Side-chain swaps in a minibinder against a Fibrobacter EVE domain-containing protein

The target is an EVE domain-containing protein from Fibrobacter.

Target sequence: MFYGIGAAYSSGTEDHASTFISKGIACIGWNSKDAPAFHEMLRQINIGDIVFLKSFSPKAGLYIKAIGLVTSSRILQPSETDNLGYAREVAWKFHATRQSNWLWLGRLQDKYDFMRGGTMYIEMNPNVQARIIAELLK

Starting binder sequence: SKEEYEKILKEFIKLADKVVEDFAKGKPSKKSFKELIDYYYEKGDGDKFSYAFDLFVFKLMKTGAFSPKEPHSEVMEKLFDYFDQ

In silico complex, binder last:
Amino acid sequence: MFYGIGAAYSSGTEDHASTFISKGIACIGWNSKDAPAFHEMLRQINIGDIVFLKSFSPKAGLYIKAIGLVTSSRILQPSETDNLGYAREVAWKFHATRQSNWLWLGRLQDKYDFMRGGTMYIEMNPNVQARIIAELLK
Amino acid sequence: SKEEYEKILKEFIKLADKVVEDFAKGKPSKKSFKELIDYYYEKGDGDKFSYAFDLFVFKLMKTGAFSPKEPHSEVMEKLFDYFDQ
């Protein structure tokens, strides 16, 4: 499974991608009461599943800031993540600190674009999946 | 500008709330959904819109049209399939 997660909090004014990378985590900022579906997705992630940090808009396309593998069955509590939220532990294998080094996947314009806008989604486009695998195998 | 982004987000939320209202009444509308989608493709920014987009899906779930535990991406796929019929 390929899970895309946004790291931009406060309507895009707080990008925590470098913090996720340095702490070895992928977080969701929503509490479980407001976002039970995201918390169910977080629980469903298996060890060895792929997680990537994304930035997406329909006009700009899909950018990937980091790609990693989930390494633990633990769900970290907010007190363990400097109150960034609930998280999975991730071994980040590709990561870029500067926007100029993000991977650009292009303007996909597929039916999955609307899924890419949320905090967390499952990537189903096989060309995006293949690009992520190719990056991991470098 | 900040004011321009706030206006765009407010318009997105308004269009999204219309779609939610249609589902709550049991009368989902292809027109209202298309207006929301077209606006998103024109003005959307995932980093700035993710909160409003997430809230839209949560509000849809509260109408009873979808299980509150369905993955976000599956809800959206079902919406697109529903309105493409």

Every structure and binding outcome here is a computed prediction, and nothing has been measured.

The first design puts asparagine in place of binder Asp47 and tryptophan in place of Phe53. Asp47 touches target Ala8 and hydrogen-bonds to Ser55 and, through its backbone, Gly12; Phe53 rests on target Phe114, Gly117 and Gly118. With these swaps, the binder is predicted to bind less strongly than the starting sequence, which remains the incumbent. No reliable bound arrangement emerges, and the effects of the two swaps cannot be separated.

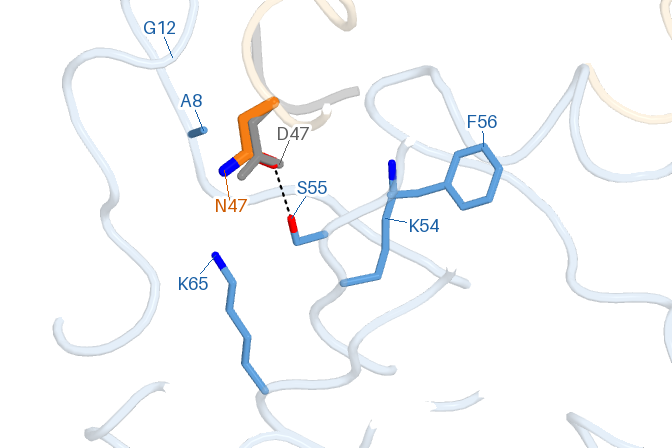
Asparagine in place of Asp47 near target Ala8, Gly12 and Ser55, with the old side chain gray, the new one orange and target residues blue. Dashes in these pictures mark polar contacts in a single prediction; the description keeps to bonds found in a majority of the models.

The next design has leucine in place of Met61, a third-helix residue that touches target Ala37. For this binder, the swap is predicted to be roughly neutral, and it is not kept. Leucine makes no lasting contact with the target, suggesting that the methionine contributes little.

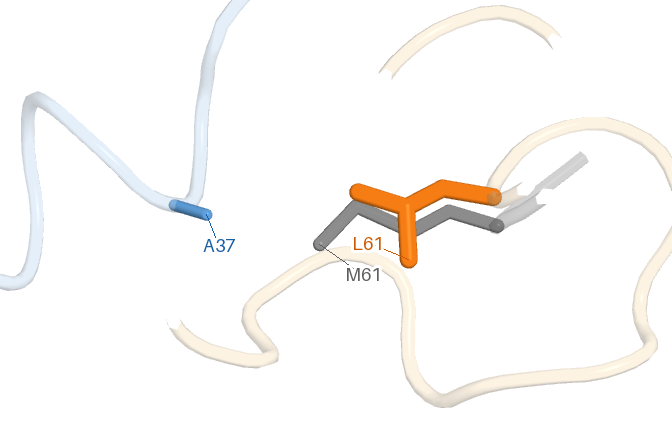
Leucine in place of Met61, beside target Ala37.

Binder Phe58 lies against target Trp30, Asp34, Ala35 and Phe38. Histidine in place of Phe58, compared with the incumbent, produces about equivalent predicted binding and is set aside. The smaller, more polar ring touches target Pro36 instead. The contacts do not explain why leaving the aromatic patch costs so little.

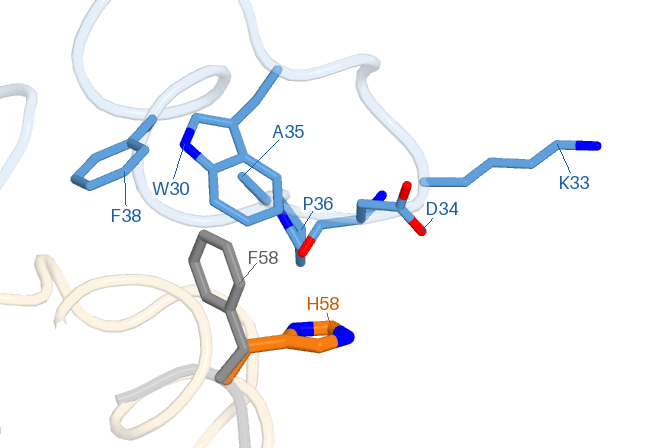
Histidine in place of Phe58, with target Trp30, Ala35, Pro36 and Phe38.

Another change puts leucine in place of binder Lys48, which touches target Ser11. The predicted outcome is essentially no change, and the incumbent stands. Leucine only grazes target Ser11 and Gly12, a loop that probably offers little surface for a hydrophobic side chain.

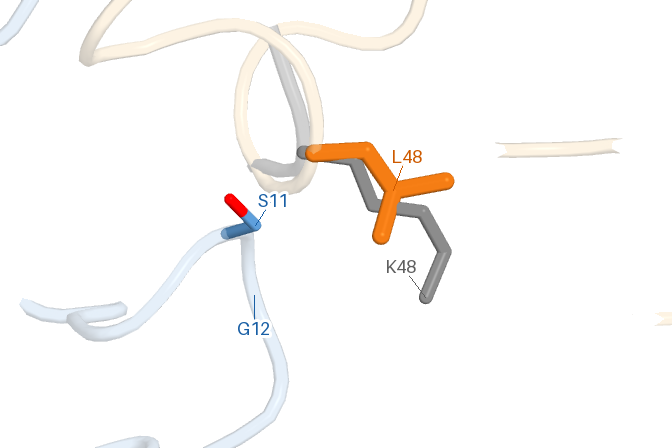
Leucine in place of Lys48, near target Ser11 and Gly12.

Lys69, in a binder loop, only brushes target Ala37 and Glu40. With arginine in place of Lys69, the binder is expected to bind about as strongly, so lysine stays. Arginine forms a salt bridge with target Glu40, while binder Met61 and Glu77 lose contacts. Those losses, or competition from water at the interface rim, may cancel the benefit.

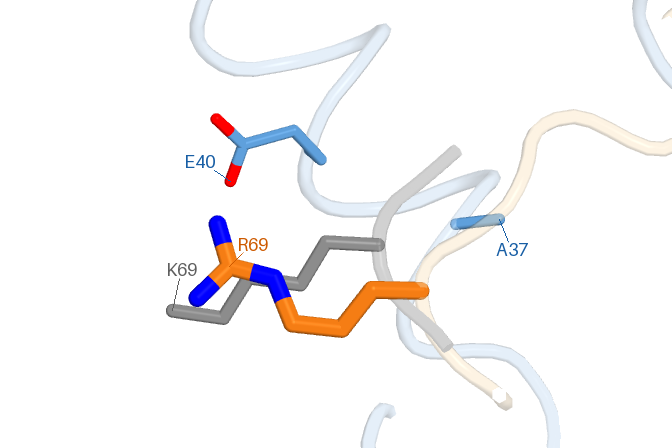
Arginine in place of Lys69, with target Ala37 and Glu40.

The following design combines threonine in place of Asp47, the binder's link to target Ala8, Gly12 and Ser55, with glutamine in place of Phe53, which covers target Phe114, Gly117 and Gly118. The pair is predicted to be about neutral and is not adopted. Threonine keeps the hydrogen bonds to Gly12 and Ser55, and glutamine bonds to the Phe114 backbone. Binder Phe12 and Ser50 also reach the target. Opposing effects could be hidden in this result.

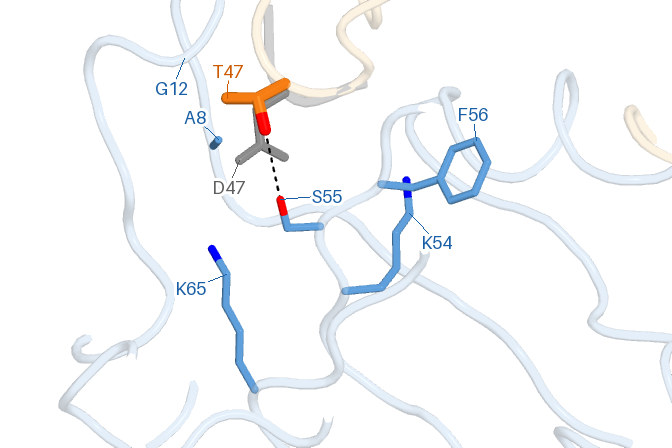
Threonine in place of Asp47, with target Ala8, Gly12 and Ser55.

Binder Glu42 meets target Lys59 through a salt bridge and a backbone hydrogen bond. Glutamine in place of Glu42 gives predicted binding comparable to the incumbent's, and is not carried forward. The backbone bond survives while the salt bridge disappears, so the charge appears dispensable.

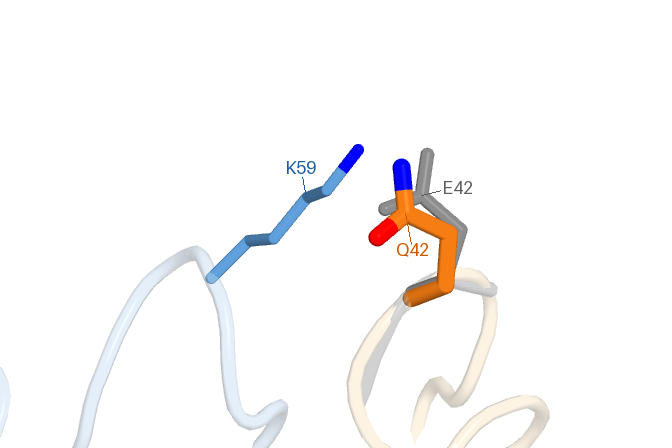
Glutamine in place of Glu42, beside target Lys59.

The binder next receives isoleucine in place of Phe53, the ring lying on target Phe114, Gly117 and Gly118. The predicted outcome is a large improvement, and this design becomes the incumbent. Isoleucine touches the same residues. Around it, binder Phe12 reaches target Phe114, Ser50 reaches Gly118, and Tyr40 bonds to the backbone of target Asp113. Glycines expose the target's main chain, and a compact hydrophobic residue probably lets the binder settle closer to it.

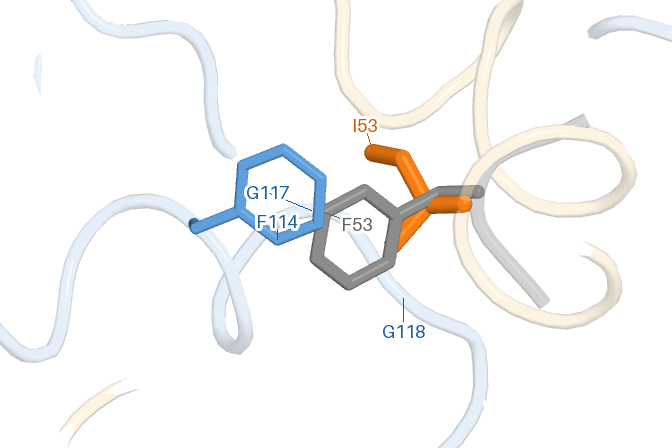
Isoleucine in place of Phe53, with target Phe114, Gly117 and Gly118.

Phe12, in the binder's first helix, now touches target Phe114. With tyrosine in place of Phe12, the binder is predicted to bind less strongly, and the swap is dropped. Tyrosine still meets Phe114, while binder Ser73 loses target Ile122 and a binder loop gains contacts. These shifts give no clear explanation, although the added hydroxyl may sit poorly in nonpolar surroundings.

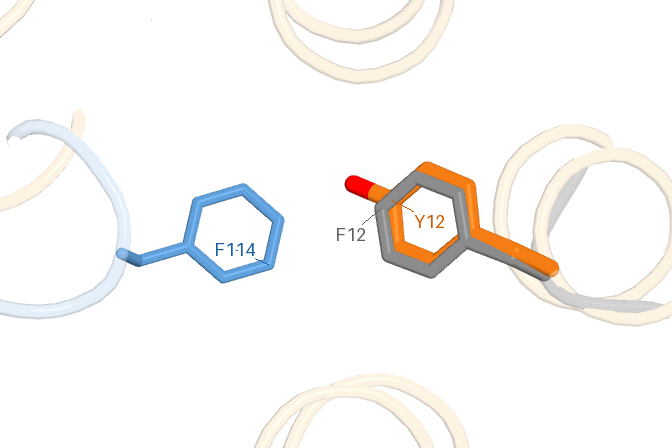
Tyrosine in place of Phe12, beside target Phe114.

Another design has leucine in place of Asp47 and glutamate in place of Asp81. The first of these binder aspartates engages target Ala8, Gly12 and Ser55, and the second forms a salt bridge with target Lys111. Together the swaps are predicted to hinder binding severely, and both are discarded. Leucine touches only Gly12, and glutamate scarcely reaches Lys111. Binder Gly46 also loses its backbone bond to target Phe56, and Glu42 its salt bridge. The lost polar contacts probably matter, but neither swap can be singled out.

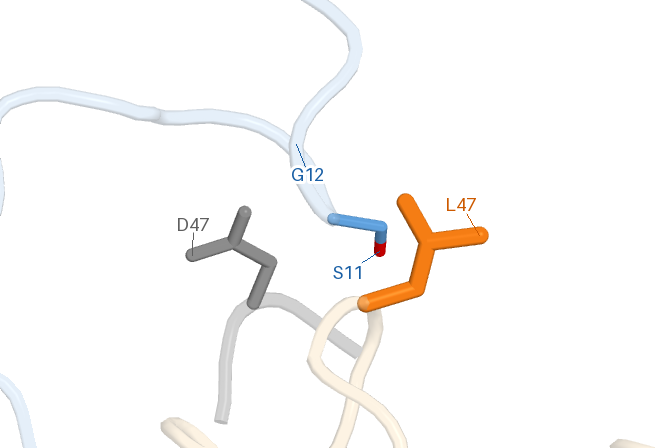
Leucine in place of Asp47 near target Ser11 and Gly12, with the old binder laid onto the new pose.

Binder Asp54 sits against target Phe38 and hydrogen-bonds to Trp30 and to both the side chain and backbone of Thr119. Glutamate in place of Asp54 produces much looser predicted binding than the incumbent, which is retained. The hydrogen bonds persist, but binder Phe58 loses target Trp30 and Phe38, and Asp47 packs less closely on Ser55. The extra methylene probably forces the helix to shift to keep the carboxylate in position.

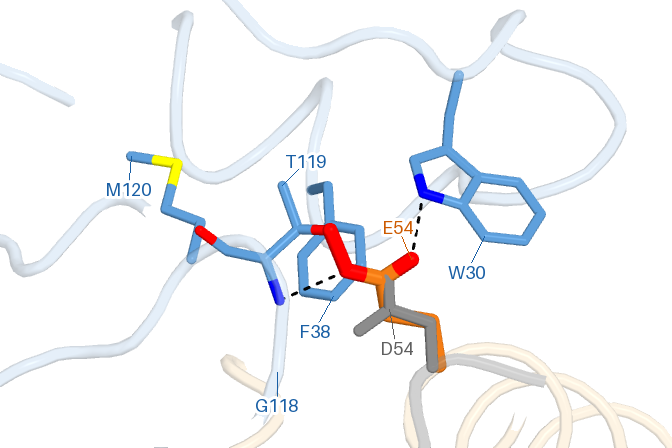
Glutamate in place of Asp54, with target Trp30, Phe38 and Thr119.

In the binder's fourth helix, the next change is aspartate in place of Ser73, which touches target Tyr121 and Ile122. The predicted outcome is an improvement, making this design the incumbent. Aspartate keeps those contacts and adds a hydrogen bond to the Ile122 backbone, while binder Phe80 reaches target Phe114 and Leu36 leaves it. The carboxylate likely accepts a bond from a strand amide that serine does not reach.

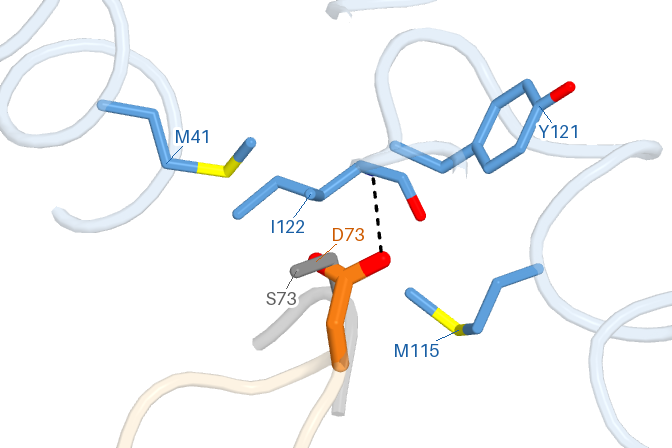
Aspartate in place of Ser73, with target Met115, Tyr121 and Ile122.

In this incumbent, binder Phe58 contacts target Trp30, Ala35 and Phe38. With methionine in place of Phe58, the binder is expected to bind about as strongly, and phenylalanine stays. Methionine covers the same residues. Taken with the histidine result, this suggests a tolerant position.

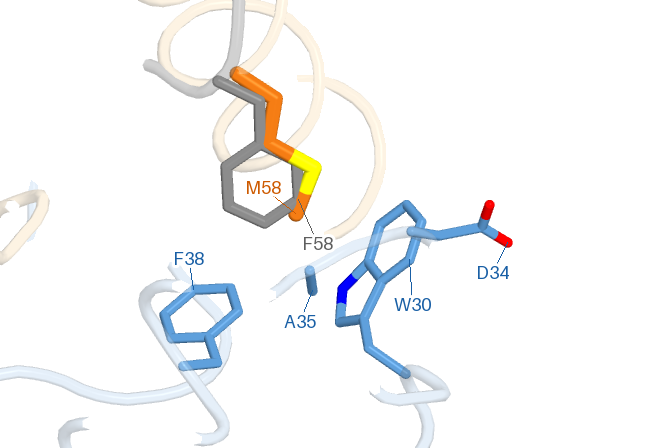
Methionine in place of Phe58, with target Trp30, Ala35 and Phe38.

Binder Glu77 forms a salt bridge with target Lys111 and a hydrogen bond with Tyr112. For this binder, lysine in place of Glu77 is predicted to hinder binding greatly and is rejected. The lysine finds no stable partner, and binder Tyr41 loses a hydrogen bond to target Asp113. Reversing the charge probably turns attraction to Lys111 into repulsion.

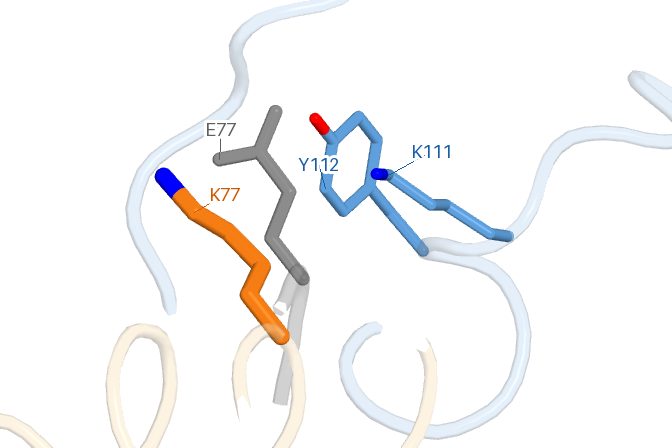
Lysine in place of Glu77, with target Lys111 and Tyr112.

Binder Asp47 still touches target Ala8 and bonds to Gly12 and Ser55. Methionine in place of Asp47 produces far looser predicted binding, leaving the incumbent unchanged. Methionine touches Ala8 and Gly12 but makes neither hydrogen bond. As in the design with leucine here, binder Gly46 loses its bond to target Phe56 and Glu42 its salt bridge. A short polar side chain seems to hold this stretch against the target.

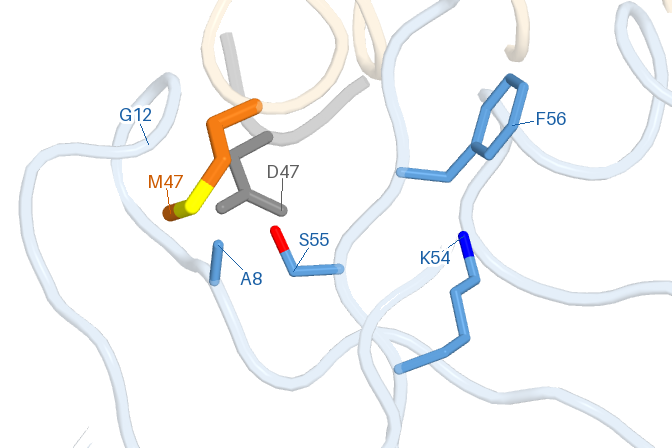
Methionine in place of Asp47, with target Ala8, Gly12, Ser55 and Phe56.

A further change is tryptophan in place of binder Ile53, which fits against target Phe114, Gly117 and Gly118. The predicted outcome is a steep decline, and isoleucine is kept. Tryptophan bonds to the Phe114 backbone but loses Gly118, while binder Phe12 and Tyr40 come away from Phe114 and Tyr40 loses its bond to Asp113. The bulky ring probably props the surfaces apart, which may also have affected the first design.

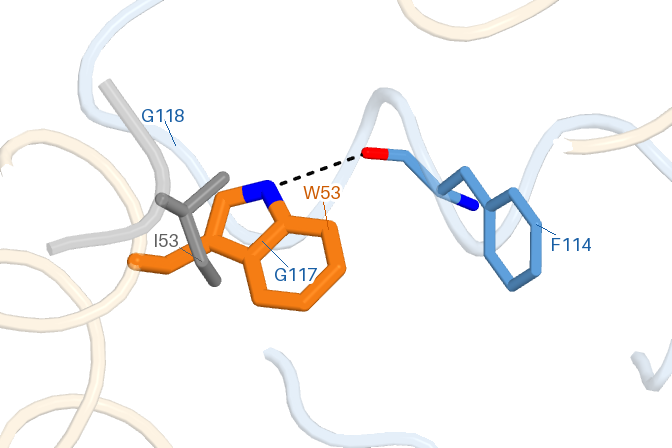
Tryptophan in place of Ile53, with target Phe114, Gly117 and Gly118.

The next design pairs valine in place of binder Tyr41 with arginine in place of Lys48. The tyrosine touches target Pro58 and hydrogen-bonds to Asp113 and the Asp110 backbone; the lysine touches target Ser11. So edited, the binder is predicted to bind more strongly, and it becomes the incumbent with both swaps. Valine only skims target Pro58 and Lys59, and arginine stays on Ser11. The contacts do not explain the gain, and neither swap is tested alone.

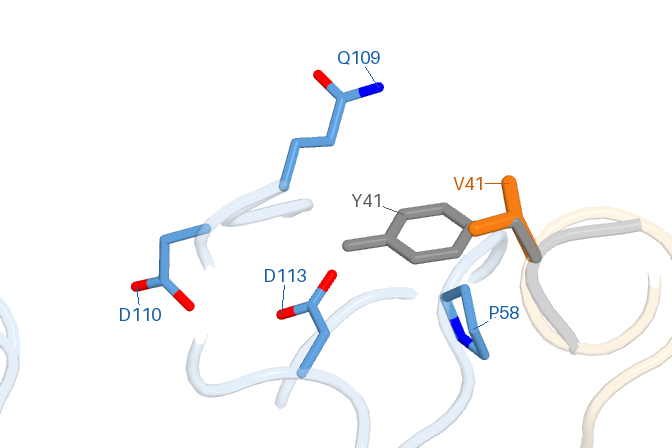
Valine in place of Tyr41, with target Pro58, Asp110 and Asp113.

Binder Asp47 continues to touch target Ala8 and bond to Gly12 and Ser55. For this binder, threonine in place of Asp47 is predicted to hinder binding and is not kept. Threonine preserves both hydrogen bonds but loses Ala8, and binder Arg48 leaves target Ser11. Aspartate's shape or charge apparently adds something beyond those bonds. In the earlier neutral pairing, glutamine at position 53 may have offset this cost.

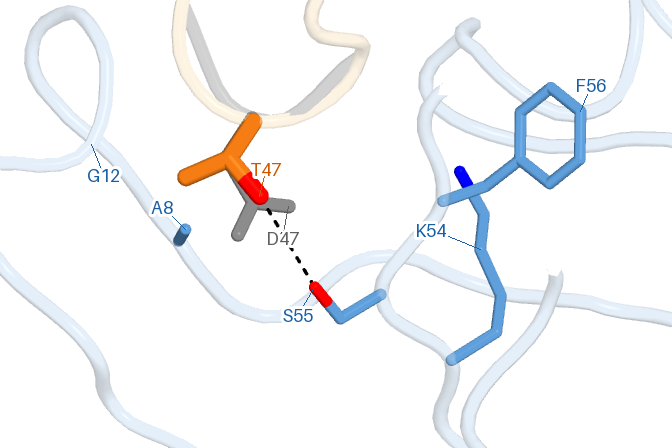
Threonine in place of Asp47, with target Ala8, Gly12, Ser55 and Phe56.

The best design overall carries valine in place of Tyr41, arginine in place of Lys48, isoleucine in place of Phe53 and aspartate in place of Ser73. Its interface is modelled with confidence, and it is predicted to bind far more strongly than the starting binder.

Final binder sequence: SKEEYEKILKEFIKLADKVVEDFAKGKPSKKSFKELIDYYVEKGDGDRFSYAIDLFVFKLMKTGAFSPKEPHDEVMEKLFDYFDQ

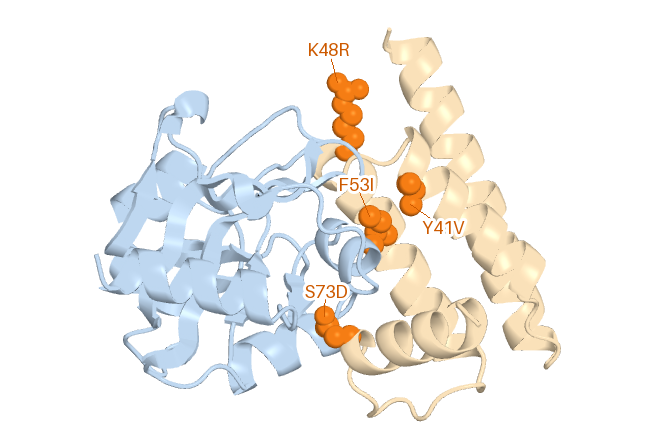
The whole final complex, with the target pale blue, the binder pale orange and side chains that differ from the start as orange spheres.

The predictions favor a binder that surrounds target Phe114 with nonpolar surface, supplied here by Phe12, Ile37, Tyr40, Ile53, Phe56 and Met76. Binder position 53, which also faces target Gly117 and Gly118, does best with a compact hydrophobic side chain. Acidic residues suit the surrounding polar sites: binder Asp47 at target Gly12 and Ser55, Asp54 at Trp30 and Thr119, Asp73 at the Ile122 backbone, and Glu77 at Lys111. Binder positions 42, 58, 61 and 69 tolerate the swaps tried, and valine at 41 with arginine at 48 is supported only as a pair.

The predictions disfavor tryptophan at binder position 53, tyrosine at 12, a longer acid at 54 and a positive charge at 77. At position 47, hydrophobic replacements are best avoided, and even threonine falls short of aspartate. Fit appears to count for more than any added bond, since a design can keep or gain hydrogen bonds at the swapped position and still lose predicted affinity when its neighbours are displaced.